Student: The target is a bacterial JAB1/MPN/MOV34 metalloenzyme domain-containing protein.

Target sequence: MSIAISRLIEAQFLAHAKTCYPHECCGFIAGTQADTTLSKASYYLPCHNTLVEKTRRFLIDPLQYQSAEDRADEEGLAIISIVHSHPDHSHDPSEFDRTHAWPGLSYIIISILEGQVNSYRSWQLREDHSQFDAEDILMEDGG

Starting binder: RRRRRIPRRKLLRLIFIFMGSMPYLTDEEKEEAKEIIKKWAEKHGFSEEELEEIFEEAMEKIER

The two are predicted to dock like this:
């Protein structure tokens, strides 16, 4: 399983994660499913949801999610990835992430340590919801 | 009335996300979200009965 992203999209979600520190960030990636093993990102859409601020946990605002899906559908795209950050923690998914995740989406988790990007990784939840598997990120420089 | 439908799985996903957020929403926020979900489902040709079935399925997934 792989997700292809551009350097522009990478820069956008990393900057967003740094800006939100010490709070978790949220964002969506719209794109296409090239085949059963590869998705391709078209753009990043930051989520400005008050749920993250209220709970101090990553939670998707259902209204922003619905809006993003509807927009992507009108463009011939789909939401392929959900991005969030772990301030002062690793890029590993938590049990909370597992119980709130949907199978088949790419979950990009960004580790921010003391306000700086430490690392990030992409994950997909198994169809039986049992665990996340790491997913390859393919960097596309746009040519 | 539109006849095109999105995959049932997309509506289920939206409802799953909504239900996961419910404990953290005010009553006003819950009602707003429910109304938006109903309108979105209608836009894509889902009946009220289909919507209720999908809500029940999402609730079961949350309990897992």
């Amino acid at each position: 399983m792989s997700i292809a992203i551009s350097r522009l999209i990478e820069a956008q979600f990393l900057a967003h994660a740094k800006t939100c520190y010490p709070h978790e960030c949220c964002g969506f990636i719209a794109g296409t499913q090239a085949d059963t093993t590869l998705s391709k990102a078209s753009y990043y859409l930051p989520c400005h949801n008050t749920l993250v601020e209220k709970t101090r946990r990553f939670l998707i605002d259902p209204l922003q999610y619905q809006s993003a899906e509807d927009r992507a559908d009108e463009e011939g795209l789909a939401i392929i990835s959900i991005v969030h950050s772990h301030p002062d923690h690793s890029h590993d998914p938590s049990e909370f992430d597992r119980t709130h995740a949907w199978p088949g989406l790419s979950y990009i988790i960004i580790s921010i340590l003391e306000g700086q990007v430490n690392s990030y990784r992409s994950w997909q939840l198994r169809e039986d919801h049992s665990q996340f598997d790491a997913e390859d990120i393919l960097m596309e420089d746009g040519g | 009335r539109r006849r095109r439908r999105i995959p049932r799985r997309k509506l289920l996903r939206l409802i799953f996300i909504f239900m996961g957020s419910m404990p953290y929403l005010t009553d006003e926020e819950k009602e707003e979200a429910k109304e938006i979900i109903k309108k979105w489902a209608e836009k894509h040709g889902f009946s009220e009965e289909e919507l209720e079935e999908i809500f029940e399925e999402a609730m079961e997934k949350i309990e897992r």

Tutor: Every structure and binding effect here is predicted by computer, not measured.

Student: The first round is L14E+I17A+F18Y. The binder's L14 touches target Y65 and Q66, its I17 touches I60, P62 and Y65, and its F18 touches P62. Is the prediction beneficial, detrimental or neutral?

Tutor: Strongly detrimental, with no reliable pose. Adding charge and removing bulk probably spoils a hydrophobic patch, though no single mutation can be blamed. The starting binder remains the working design.

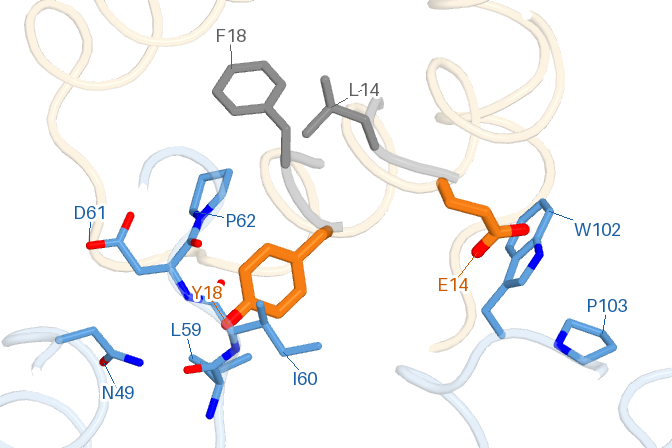
F18Y and L14E are overlaid on the earlier pose near target P62, with old side chains gray, new ones orange and target residues blue. Throughout, dashed lines are the polar contacts of just the one model drawn; a bond that most other predictions lack is treated as absent in the text.

Student: Next is G20L+R64L. G20 grazes target L59 and H100, while R64 has no lasting contact. How would you describe the predicted impact?

Tutor: Positive, most likely, and this becomes the working design. L20 rests against target H100 and L64 against H129. Either leucine may help by covering exposed ring surface.

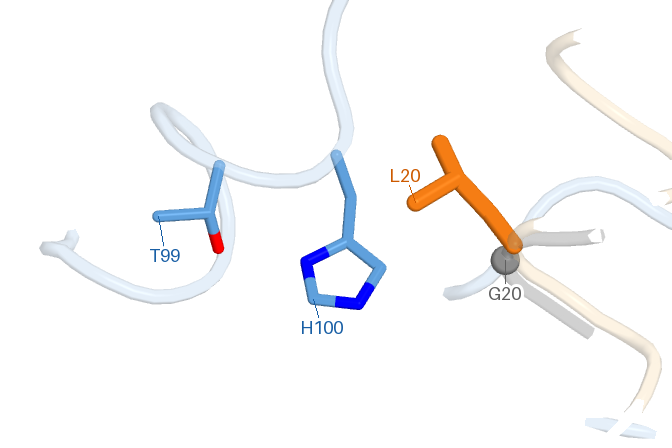
G20L is shown with target T99 and H100.

Student: Is the binder improved by K10R+I17Y? K10 forms salt bridges with target E69 and D73, and I17 sits on I60, P62 and Y65.

Tutor: It appears not; the prediction hardly changes. R10 keeps the bridges and reaches target A78. Y17 gives up P62 but gains I82 and a hydrogen bond to Y107, perhaps an even trade. Neither is kept.

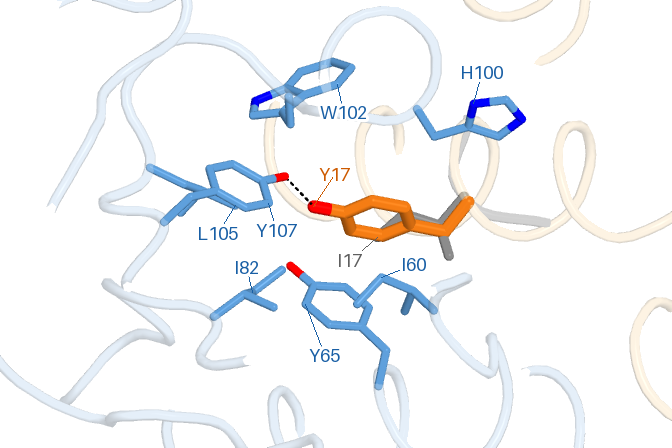
I17Y is shown among target I60, Y65, I82 and Y107.

Student: Does I17L+E29I+E32D favour or disfavour binding? Besides I17's hydrophobic contacts, E29 pairs with target K54 and E32 brushes L63.

Tutor: It is predicted to disfavour binding heavily, so it is dropped. L17 misses target P62, and neither I29 nor D32 holds a contact. These losses may add up, but they don't clearly explain so large a fall.

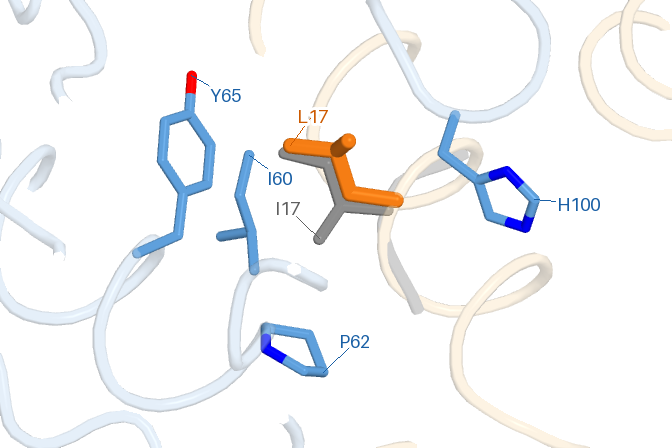
I17L is shown with target I60, P62 and Y65.

Student: Does I17V+L20H+L25M improve affinity? I17 lies on target I60, P62 and Y65, L20 lies on H100, and L25 skims L51.

Tutor: No, predicted affinity is about steady, and the working design stays. V17 loses target Y65, but M25 reaches P62, and H20 keeps H100 while hydrogen bonding to the T99 backbone. Gains may offset the loss.

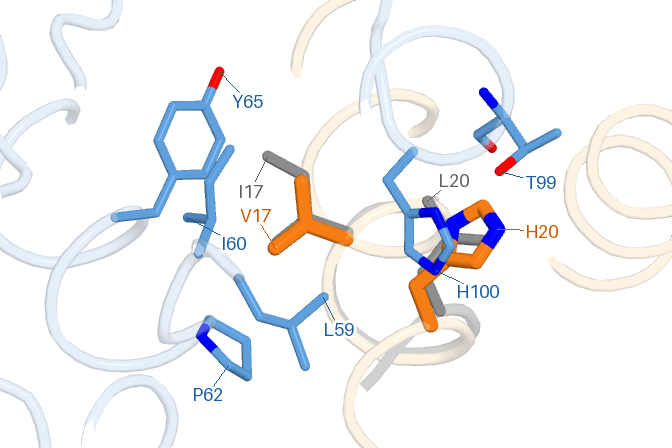
I17V and L20H are shown with target I60, P62, T99 and H100.

Student: Now R13V+L14N. R13 hydrogen bonds to target Y65, pairs with E69 and lies against W102 and L105. L14 covers P62, Y65 and Q66. Tighter, looser or the same?

Tutor: Far looser in the prediction, with no dependable pose, so it is discarded. Valine lacks arginine's reach and charge, and asparagine puts a polar group on a largely nonpolar patch. Either could be responsible.

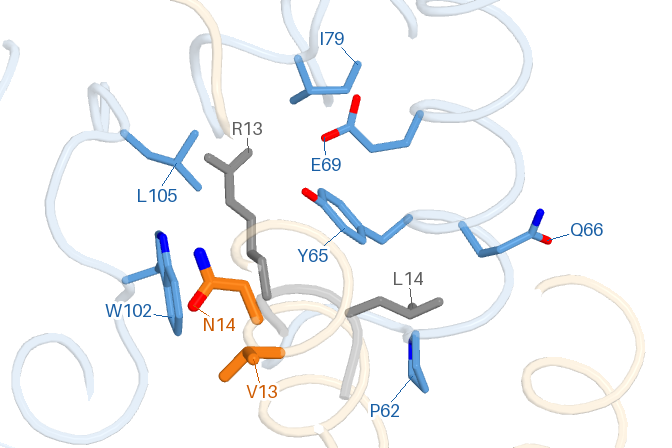
L14N and R13V are overlaid on the earlier pose near target Y65, E69 and W102.

Student: Which label fits F16L+K61H+L64H? F16 touches target A101, W102 and H129, K61 leans on W102, and L64 meets H129.

Tutor: Very detrimental, as computed, and not kept. L16 retains only target W102, H61 scarcely reaches H129, and H64 has no stable partner. The binder probably covers too little of this loop region.

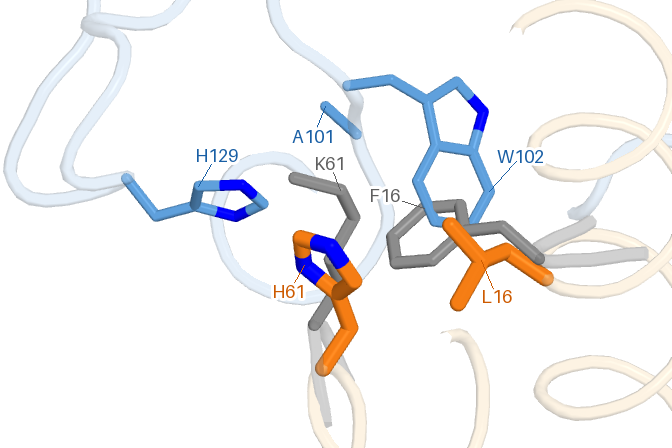
F16L and K61H are shown with target A101, W102 and H129.

Student: What impact is expected from I17M+S21V? Both old residues touch target P62, and I17 also meets I60 and Y65.

Tutor: Negligible, most likely, so the working design stands. M17 keeps only target Y65, while V21 holds P62 and adds L51, possibly compensating. The bridge from binder E29 to target K54 also disappears, suggesting it is dispensable.

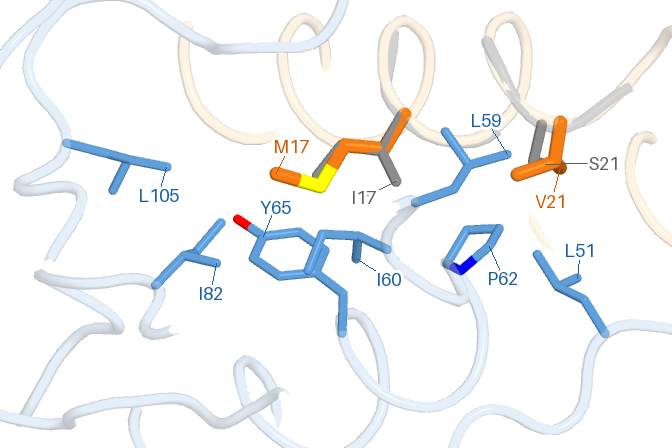
I17M and S21V are shown with target L51, P62 and Y65.

Student: Does L14Y+F16E+E32F improve the binder? L14 sits on target P62, Y65 and Q66, F16 sits on A101, W102 and H129, and E32 grazes L63.

Tutor: It appears not; predicted binding worsens sharply, with no convincing pose. Tyrosine may crowd the leucine's site, and glutamate is a poor substitute for a ring against tryptophan. We keep none of them.

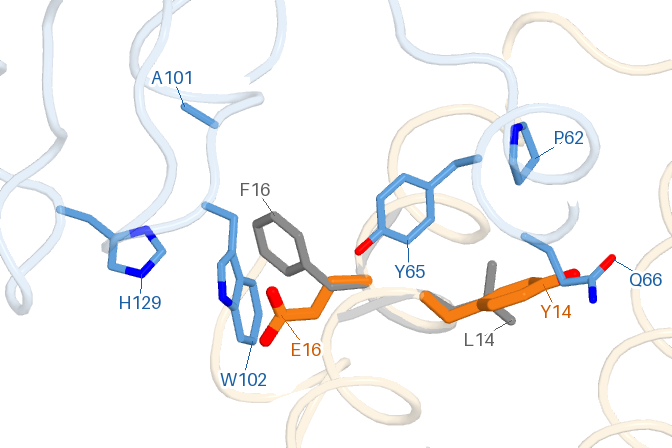
L14Y and F16E are overlaid on the earlier pose near target P62, Y65 and W102.

Student: Comment on R9E+K10R+A33V. R9 now only brushes target W102, K10 pairs with E69 and D73, and A33 just reaches L63.

Tutor: It is predicted to favour binding and becomes the working design. E9 lies against target W102 and hydrogen bonds to it. R10 keeps both bridges, touches A78 and hydrogen bonds to the L77 backbone. V33 fills space beside P62 and L63. Credit can't be divided, though K10R brought no net gain when paired with I17Y.

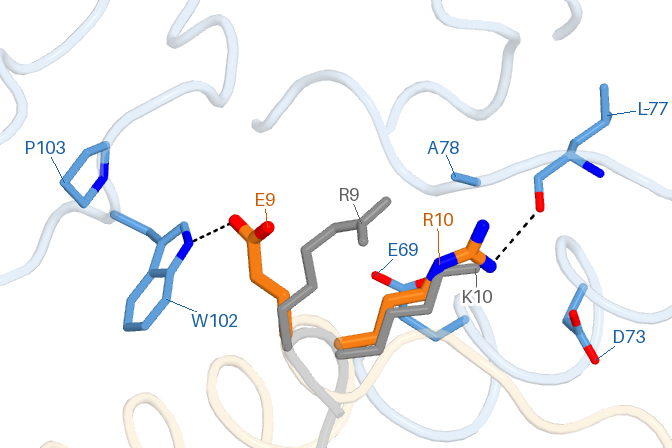
K10R and R9E are shown with target E69, D73, L77, A78 and W102.

Student: Does affinity rise with I6Y+L12K+I17Y? I6 now touches target D73, L12 touches W102, and I17 still meets I60, P62 and Y65.

Tutor: No, predicted affinity drops, so we leave it. K12 keeps target W102, and Y17 adds a hydrogen bond to Y107, but Y6 loses D73. The binder's R10 and R13 lose their hydrogen bonds to target L77 and Y65, which may outweigh the gain.

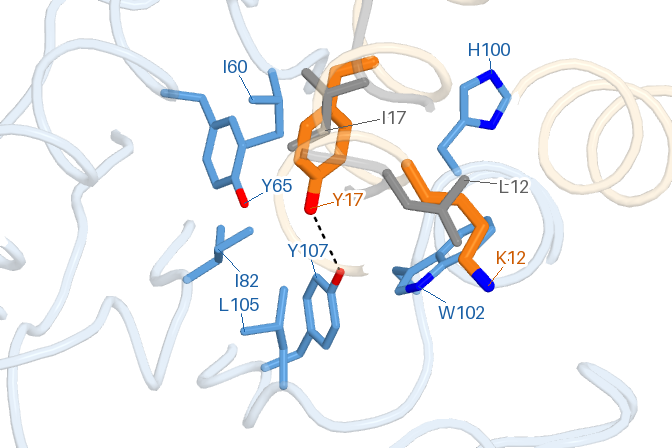
I17Y and L12K are shown with target Y65, W102 and Y107.

Student: What is the verdict on I6Y+I17Y+I36A? The first two replace the same isoleucines, and I36 rests on target L63 and Q66.

Tutor: Looser, by prediction, and not adopted. Y17 keeps the isoleucine's partners, but Y6 again holds nothing, and A36 trades packing for a backbone hydrogen bond to target Q66. Binder E9 lets go of target W102, and binder R10 of L77, so the helix's start may sit less well.

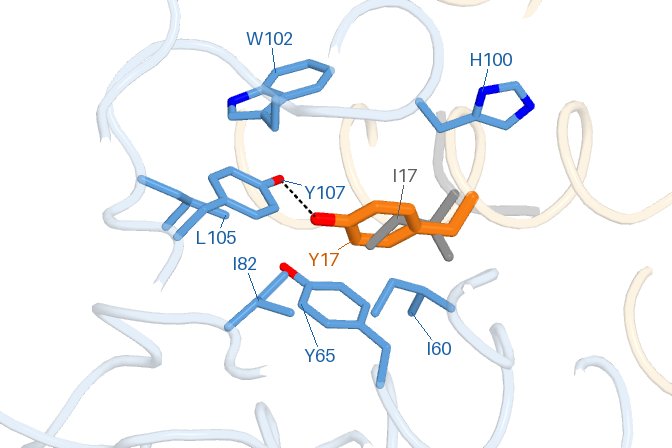
I17Y is shown with target I60, Y65 and Y107.

Student: And which label for I6Y+I17Y+L25Q? The same isoleucines change, along with L25, which lightly touches target L51.

Tutor: Detrimental in the model, so the working design holds. Q25 only skims target P62, and Y17 keeps the old partners. All three I6Y variants lose target D73 at position 6 and the bond from binder R10 to target L77. I17Y appeared tolerable earlier, so I suspect I6Y, though it is never tested alone.

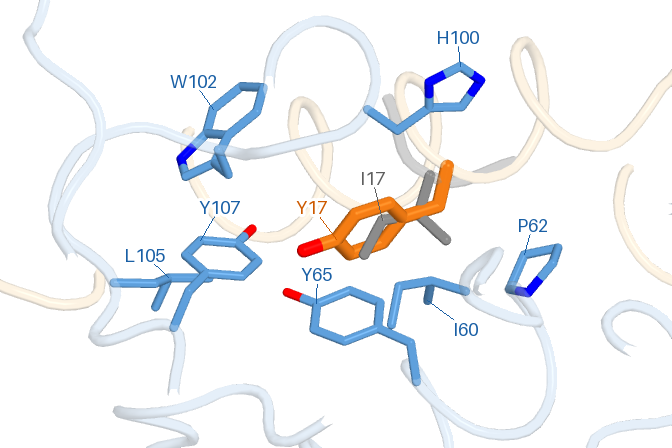
I17Y is shown with target I60, P62 and Y65.

Student: How would you describe the impact of R10Y+R13M? Both arginines pair with target E69. R10 also engages D73, L77 and A78, and R13 engages Y65, W102 and L105.

Tutor: Very negative, most likely; no trustworthy pose is predicted, and it is set aside. Methionine offers length without charge, and tyrosine cannot form salt bridges, so the target's acidic patch probably goes unpaired.

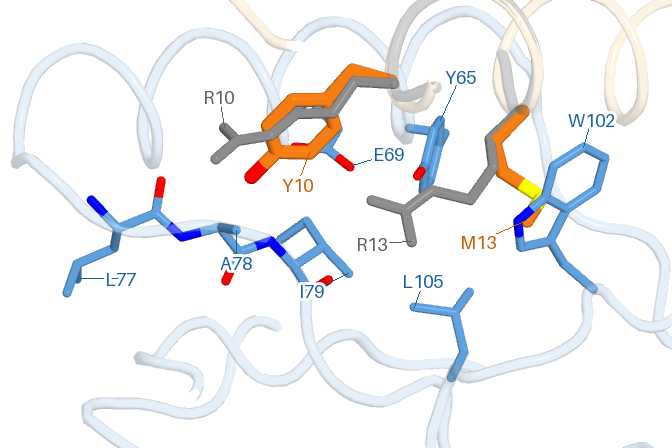
R10Y and R13M are overlaid on the earlier pose near target Y65, E69 and L77.

Student: Is M19V+K34R+W40F an improvement? M19 and K34 have no persistent target contacts. W40 lies across target Q66, E69 and D70, hydrogen bonding to D70.

Tutor: It appears not; predicted binding is much weaker, and it is dropped. F40 loses target E69 and lacks the ring NH to bond with D70. That is the likeliest cause, although V19 and R34, still without contacts, could affect the binder's fold.

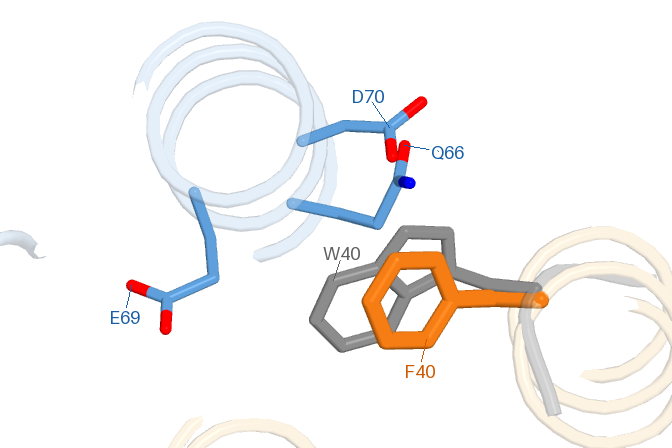
W40F is shown with target Q66, E69 and D70.

Student: Does R13T+I17R+E29A favour binding? R13 spans target Y65, E69, W102 and L105, I17 covers I60, P62 and Y65, and E29 pairs with K54.

Tutor: It strongly disfavours predicted binding, leaving no credible pose, and isn't kept. Threonine is short and uncharged, while R17 would push a charge into a hydrophobic site. Every variant lacking R13 fares this way, though each carries other mutations.

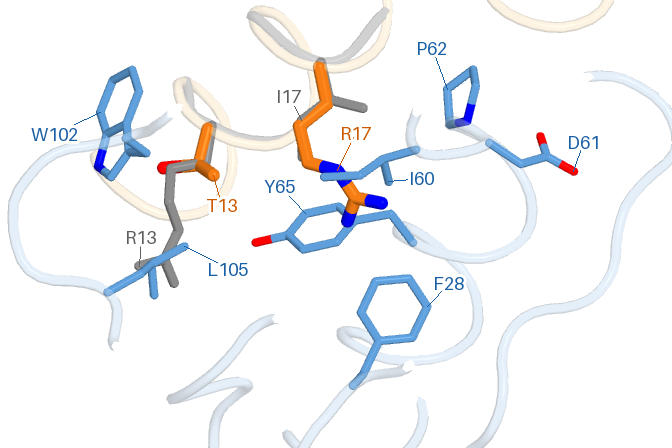
I17R and R13T are overlaid on the earlier pose near target I60, P62, Y65 and W102.

Student: Does E9M+L12K+F18W raise affinity? E9 and L12 touch target W102, E9 with a hydrogen bond, and F18 touches P62.

Tutor: No, predicted affinity drops. M9 and K12 still meet target W102, but the hydrogen bond is gone. W18 adds target L63 and a hydrogen bond to Q66, while binder V33 and I36 lose L63, suggesting the larger ring displaces them. The working design stays.

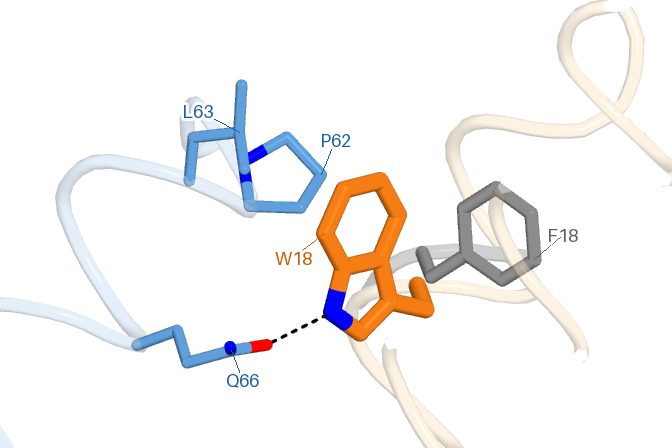
F18W is shown with target P62, L63 and Q66.

Student: Which design is best overall?

Tutor: The one carrying G20L+R64L and R9E+K10R+A33V. It is predicted to bind far better than the start, with a confidently modelled interface.

Final binder: RRRRRIPRERLLRLIFIFMLSMPYLTDEEKEEVKEIIKKWAEKHGFSEEELEEIFEEAMEKIEL

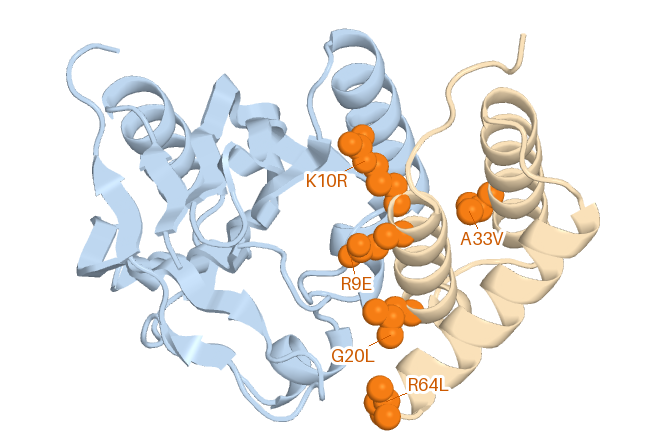
The final complex shows the target in pale blue, the binder in pale orange and the changed side chains as orange spheres.

Student: What does this target want from a binder?

Tutor: The predictions favour nonpolar cover for target I60, P62, L63 and Y65, supplied by binder L14, I17, F18, V33 and I36. Position 17 accepts valine, methionine or tyrosine in some combinations. Around target H100, W102 and H129, they favour the binder's aromatic F16 and leucines at 20 and 64, with E9 as a hydrogen bond acceptor. The target's acidic E69, D70, D73 and E74 suit long, positive side chains at binder positions 10, 13 and 43, plus W40's hydrogen bond donor.

Because mutations come in groups, the cautions are inferences. The predictions argue against replacing binder R13, L14 or W40, shrinking F16, putting charge at 14, 16 or 17, and adding bulk at 6 or 18.